Mutating a nanobody against a WXG100 family protein

The target is a WXG100 family type VII secretion target from Amycolatopsis, possibly a single domain of it: MDVSPNGGAEATAATTFAARAQEATRHLYRQTSGLDGQGGIGSTAEVSEVLASLRLLAENVGRSLPELGAWLEQRMCSGDLPPRGFDAITRSVFDAASALARAQNLIMQLGQELGAAEVASRELLA

The starting nanobody, numbered sequentially along the chain rather than by an antibody scheme: QVQLQESGGGLVQAGGSLRLSCAASGNTSSLNLMGWYRQAPGKEREFVAAITKGGQAAYADSVKGRFTISRDNAKNTVYLQMNSLKPEDTAVYYCASGSGPYWGQGTQVTVSS

Predicted structure:
Amino acid sequence: MDVSPNGGAEATAATTFAARAQEATRHLYRQTSGLDGQGGIGSTAEVSEVLASLRLLAENVGRSLPELGAWLEQRMCSGDLPPRGFDAITRSVFDAASALARAQNLIMQLGQELGAAEVASRELLA
Amino acid sequence: QVQLQESGGGLVQAGGSLRLSCAASGNTSSLNLMGWYRQAPGKEREFVAAITKGGQAAYADSVKGRFTISRDNAKNTVYLQMNSLKPEDTAVYYCASGSGPYWGQGTQVTVSS
Repeated sequence: MDVSPNGGAEATAATTFAARAQEATRHLYRQTSGLDGQGGIGSTAEVSEVLASLRLLAENVGRSLPELGAWLEQRMCSGDLPPRGFDAITRSVFDAASALARAQNLIMQLGQELGAAEVASRELLA
Repeated sequence: QVQLQESGGGLVQAGGSLRLSCAASGNTSSLNLMGWYRQAPGKEREFVAAITKGGQAAYADSVKGRFTISRDNAKNTVYLQMNSLKPEDTAVYYCASGSGPYWGQGTQVTVSS
């Protein structure tokens, strides 16, 4: 599906999807906490399903992070970034891309631990 | 899967020179922006220099005119030529890639007065 089928009103599709992911994870916290007396986890199978979904979320975020860094590097090389001096732009791009690369490593590790938790939780279903 | 290995550090007198190397190995086809950070004891890691695949270089103000970054794309190696070294250049120097989670282990540079 195209990222901008309606075109004019959205700033980017990427920002919209990132905001939706943030909102969805906020709702997940409220659901799992049971703080308002509604919701909460209803079964061991539900725990396993939530963990599986969070593992996939981590993998998907991990795939996007280096693309953001690569985009910045491409724009720097084409000269399309703001009119600061070349040294300042390059430092900022290098810092951002390096941080995104470290974040990718951490979130892939997070995904691995969520997978281990999922596998262990499924042993409780038998 | 990229490994970065720094070399060339050591002890040098003020006013002297060192040349650091950073060899990249593994799946290096995606490497574009590469560069150096340094960290002195008790201080934050700071940017030193970076270079694009096309050879354009950027420098921190504190090293301009004294340090030169270059690269050999055929060898997947980045170099930092450090001239007119000062005691405040004493630090561990880290090679880094801008497009992956790749840091070297660092190489110590010590400049004595």

All structures here are models, and every binding outcome is predicted from them rather than measured.

The first round combined L33Y and G35V in CDR1 with S99A in CDR3, and predicted binding was reduced. The binder's Leu33 had rested against the target's Glu73, Met76, Thr90, Val93 and Phe94, its Gly35 had grazed Phe94, and its Ser99 had made a backbone hydrogen bond to Glu73. The variant could not be placed reliably. Added bulk near Phe94 may have been responsible, but no single mutation could be blamed, and the starting design remained the current lead.

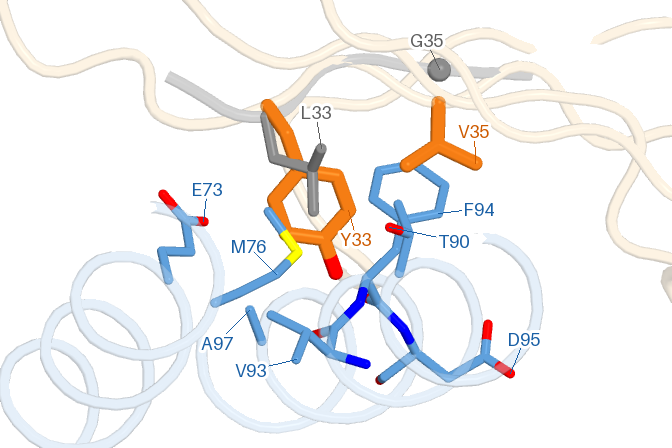
L33Y and G35V overlaid on the earlier pose near target Glu73, Met76 and Phe94, with old side chains gray, new ones orange and target residues blue. Only one of the repeated predictions is pictured each time, with dashes for its possible hydrogen bonds; the text follows the consensus of the predictions, so the two can differ.

P101R, in CDR3, improved predicted binding. The proline had lain against the target's Ala101, whereas the arginine reached target Pro66 and formed a salt bridge with Glu67. Elsewhere, the binder's Asn32 met target Cys77, and its Tyr37 gained a hydrogen bond to the backbone of Asp95. A long, flexible cation probably suited this acidic spot better than a short ring did. This became the current lead.

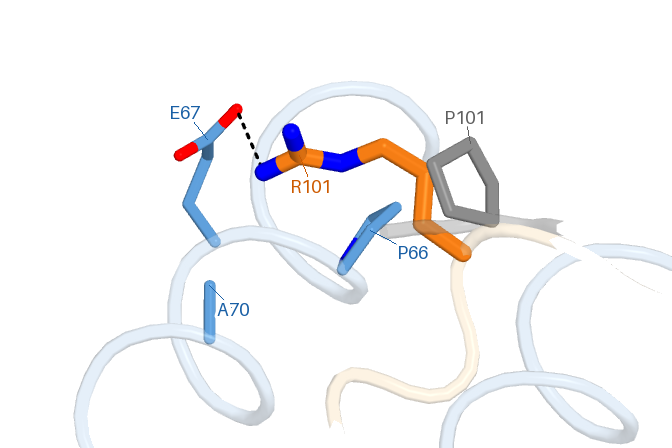
P101R with target Pro66, Glu67 and Ala70, the old binder superposed on the new pose.

S97K, also in CDR3, was predicted to destabilize the complex severely and was dropped. The serine had only brushed target Phe94, and the lysine variant had no dependable pose. So slight a contact did not explain the loss, though lysine may have disturbed the loop.

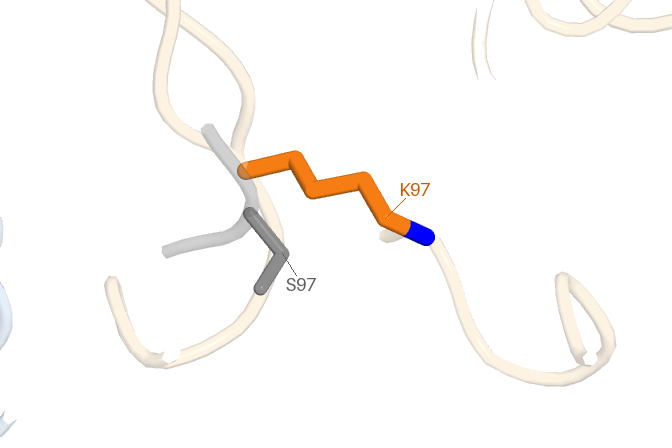
S97K, with no target residue near enough to be drawn.

With L33W, predicted binding fell sharply. In the current lead, Leu33 lay against target Glu73, Thr90 and Phe94 and made a backbone hydrogen bond to Glu73. Tryptophan left the placement uncertain, plausibly because its rigid double ring was too large for that space. Leucine stayed.

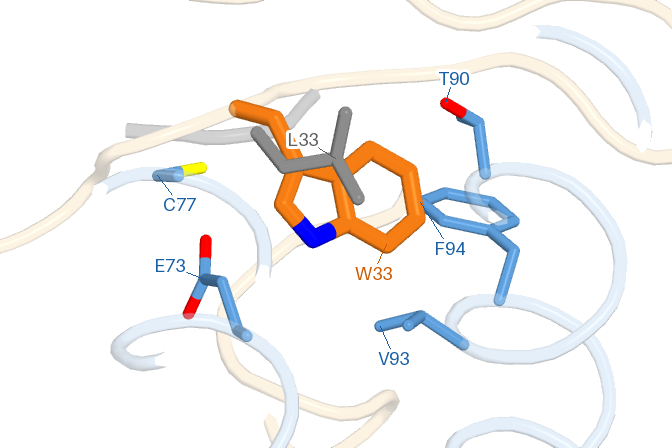
L33W overlaid on the earlier pose, beside target Glu73, Thr90 and Phe94.

A58R, in CDR2, greatly reduced predicted binding and was discarded. The alanine's methyl group had sat against target Phe86, Asp87 and Thr90. Arginine might in principle have paired with Asp87, but no convincing arrangement emerged, suggesting that room mattered more here than charge.

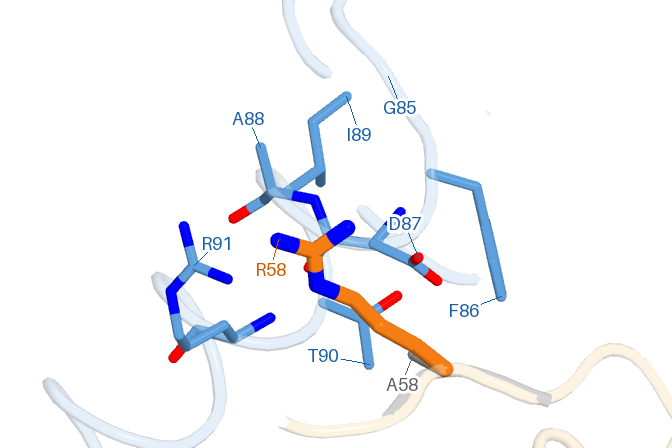
A58R overlaid on the earlier pose, near target Phe86, Asp87, Thr90 and Arg91.

A58P was likewise predicted to destabilize the complex strongly, so alanine was retained. Its contacts with target Phe86, Asp87 and Thr90 gave way to an uncertain pose. Proline is compact, but it removes a backbone hydrogen-bond donor and restricts the chain, which may have distorted this strand.

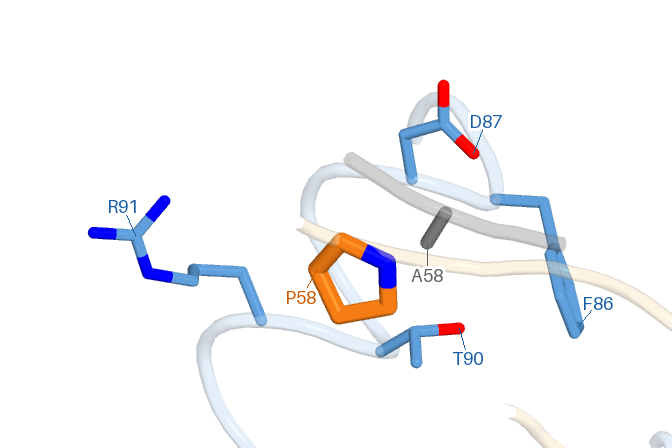
A58P beside target Phe86, Asp87, Thr90 and Arg91.

Next came L33F, and predicted binding was again much reduced. Leucine's fit against target Glu73, Thr90 and Phe94 had no reliable counterpart in the variant, which was set aside. Phenylalanine is as hydrophobic as leucine, so together with the tryptophan result this pointed to a problem of size and shape.

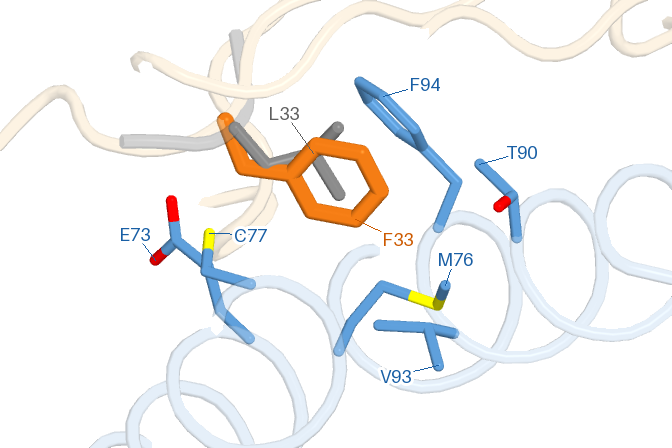
L33F among target Glu73, Met76, Thr90 and Phe94.

A58V in CDR2, with A96M and R101K in CDR3, left predicted binding essentially unchanged. Val58 kept the contacts with target Asp87 and Thr90 but lost Phe86. Met96 lay against target Phe94, Ala97 and Ser98, where alanine had only skimmed Phe94, and Lys101 preserved the Pro66 contact and Glu67 salt bridge. However, the binder's Lys64 lost its salt bridge to Asp87, and its Arg45 came near the like-charged target Arg102. Gains and losses may have cancelled, and none of the three was kept.

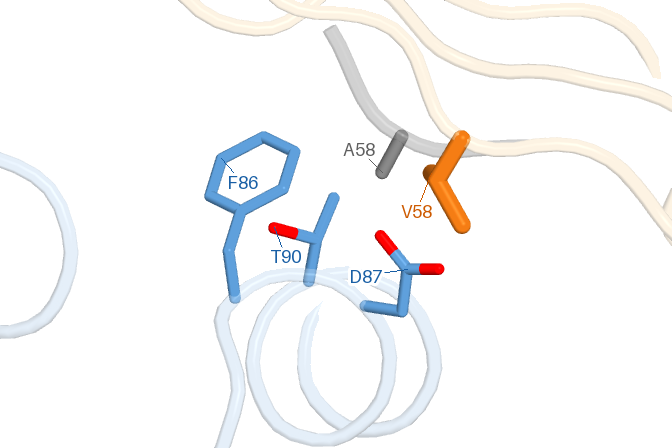
A58V with target Phe86, Asp87 and Thr90.

G98F, in CDR3, reduced predicted binding and was not adopted. The glycine had been at the edge of contact with target Gly69, Glu73, Val93, Phe94 and Ala97. A ring might have filled that gap, but the variant found no settled position, perhaps because the gap was too narrow.

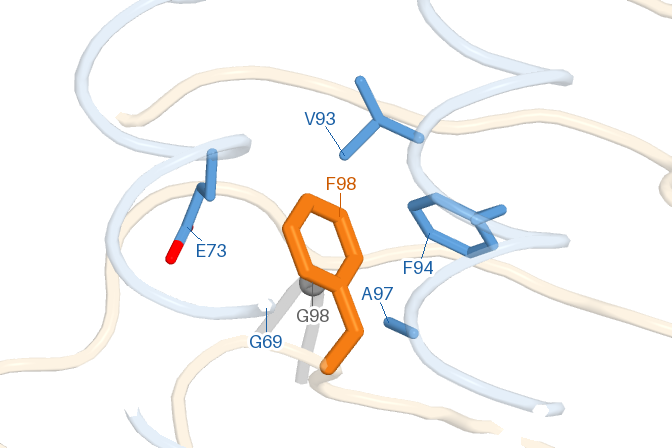
G98F near target Gly69, Glu73, Val93, Phe94 and Ala97.

Together, L33F, Q56H in CDR2 and S99K were predicted to destabilize the complex heavily. Besides Leu33's contacts, the current lead had Gln56 against target Phe86, and Ser99 against Ala70 with a backbone hydrogen bond to Glu73. The variant's interface could not be modelled with confidence, and it was dropped. Since L33F alone had caused a large loss, little could be learned about the other two.

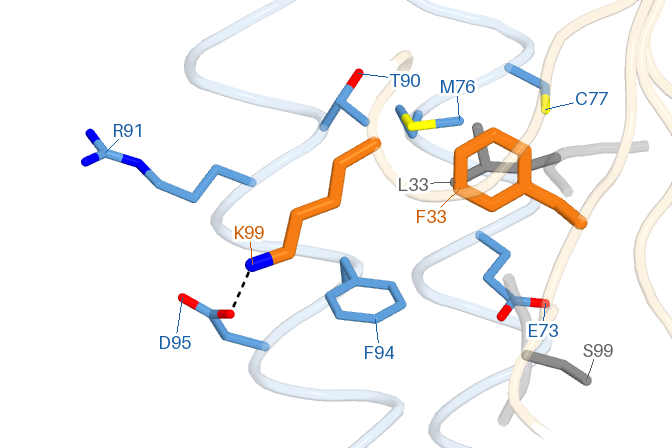
L33F and S99K with target Glu73, Met76, Thr90 and Phe94.

Y102R, in CDR3, was predicted to stabilize the complex and gave a new current lead. The tyrosine had made no consistent target contact, and the arginine only grazed the target's Arg102 and Asn105, but the pose shifted. The binder's Asn32 moved from target Cys77 to Glu73, Leu33 gained Val93, and Tyr37 traded hydrogen bonds to the Phe94 and Asp95 backbone for packing against Asp95. The new side chain's own contacts did not explain the gain, which may have come from this repositioning.

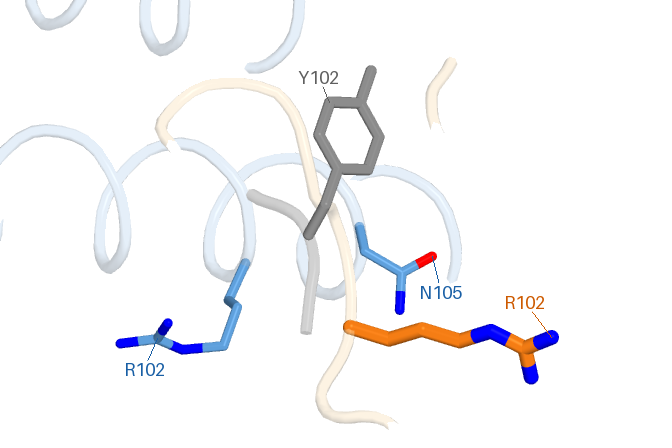
Y102R with target Arg102 and Asn105, the old binder superposed on the new pose.

Predicted binding improved with L33I, G98D and G100A, and all three were carried forward. Ile33 kept target Met76 and Phe94 but gave up Val93 and Glu73, including the backbone hydrogen bond. Asp98 pressed against Glu73, which glycine had merely brushed, despite their shared negative charge. Ala100, like the glycine before it, only skirted target Ser98, Ala101 and Arg102. The binder's Asn32 gained a hydrogen bond to Glu73 and its Thr52 reached Met76, while Tyr37 stopped packing against Asp95. These gains may have outweighed the repulsion, but no one mutation could take the credit.

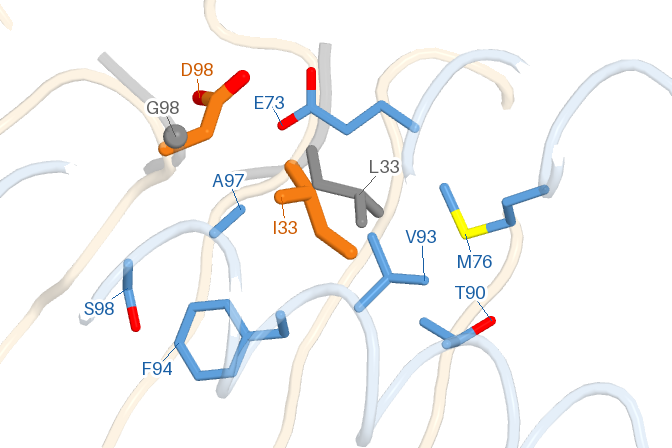
L33I and G98D with target Glu73, Met76, Val93 and Phe94.

G35P cut predicted binding drastically, and glycine stayed. It had been only just within reach of target Phe94, and with proline no trustworthy pose remained. Proline may have disrupted the strand or crowded Phe94. Crowding would also fit the earlier loss with valine, although that mutation had not been tested alone.

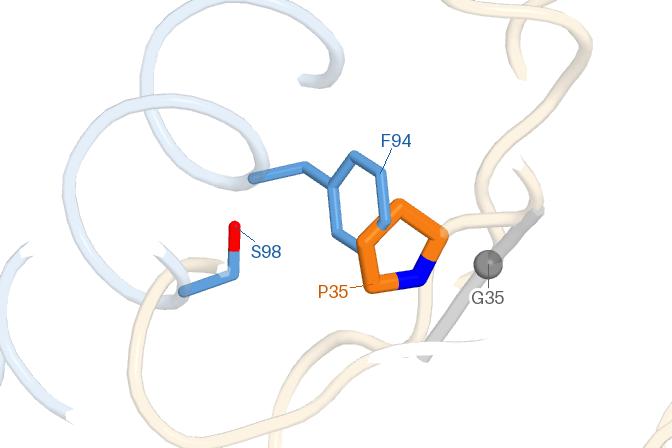
G35P overlaid on the earlier pose, near target Phe94 and Ser98.

After Q56N, predicted binding was about the same. Glutamine had rested on target Phe86, while the shorter asparagine made only glancing contact with Phe86 and Thr90. That packing apparently contributed little, and the current lead kept its glutamine.

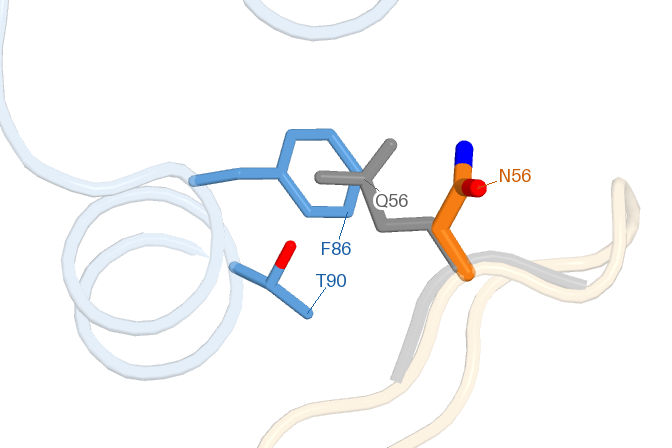
Q56N beside target Phe86 and Thr90.

A50P, in CDR2, was predicted to weaken the complex greatly and was rejected. Alanine had touched only target Phe94, whereas proline also met Met76, Phe86 and Thr90 in a shifted pose. The binder's Ile33 gained Glu73, and its Phe47 gained Thr90 and a backbone hydrogen bond to Asp87. But Tyr37 lost both its Phe94 packing and its Asp95 hydrogen bond, and Asn32 lost its hydrogen bond to Glu73. The new contacts seemingly could not make up for those anchors.

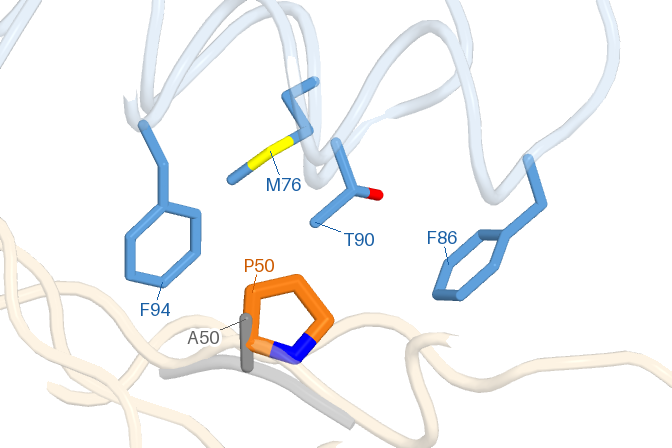
A50P with target Met76, Phe86, Thr90 and Phe94, the old binder superposed on the new pose.

The reversion R102Y produced a large reduction in predicted binding, so arginine was kept. It had made only marginal contact with the target's Arg102 and Asn105, yet with tyrosine the binder could not be positioned reliably. The contacts again offered no explanation, but both directions of the swap favored arginine. Tyrosine had been tolerated in earlier leads, so the later mutations may have depended on the shifted pose.

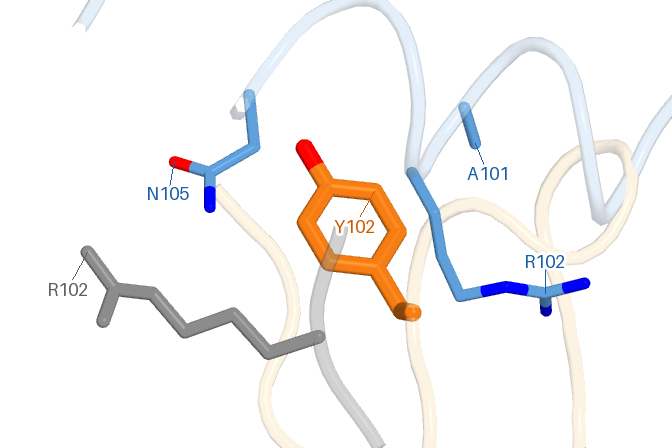
R102Y overlaid on the earlier pose, near target Ala101, Arg102 and Asn105.

The best design overall carried L33I, G98D, G100A, P101R and Y102R, and had a confidently modelled interface and far better predicted binding than the start: QVQLQESGGGLVQAGGSLRLSCAASGNTSSLNIMGWYRQAPGKEREFVAAITKGGQAAYADSVKGRFTISRDNAKNTVYLQMNSLKPEDTAVYYCASDSARRWGQGTQVTVSS

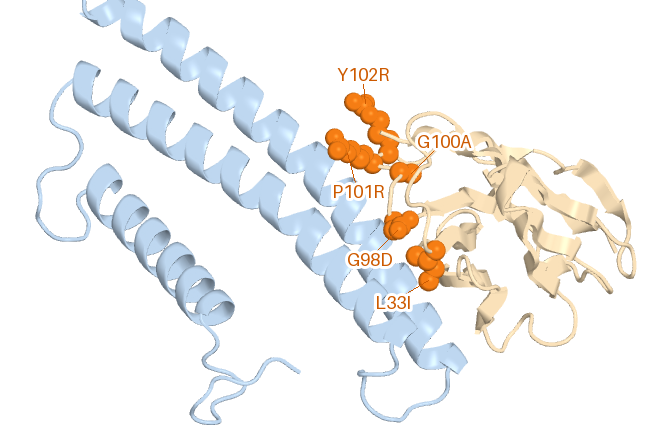
The whole final complex, with the target pale blue, the binder pale orange and side chains that differ from the start as orange spheres.

The predictions favored a close hydrophobic fit around target Phe94, supplied by the binder's Ile33, Tyr37, Phe47, Ala50 and Ala96, with Ile33 and Thr52 covering Met76. Around this center they favored polar partners: Asn32 hydrogen bonding to target Glu73, Tyr37 to Asp95 and Ser98, and Lys64 forming a salt bridge with Asp87. The binder's Phe47 and Trp103 also lay against target Arg91 and Arg102, respectively.

In CDR3, they favored arginine at binder positions 101 and 102. Arg101 ended up against target Ala101 and Asn105, hydrogen bonded to Gln104, so its earlier Glu67 salt bridge was apparently dispensable. Asp98 was accommodated beside Glu73 without being shown to help by itself.

Elsewhere, the models preferred an aliphatic side chain at binder position 33, glycine at 35, and a small residue at 58 facing target Asp87 and Thr90, while 56 accepted either amide. They argued against aromatics at 33 and 98, long cations at 58 and 97, proline at 35, 50 and 58, and a return to tyrosine at 102.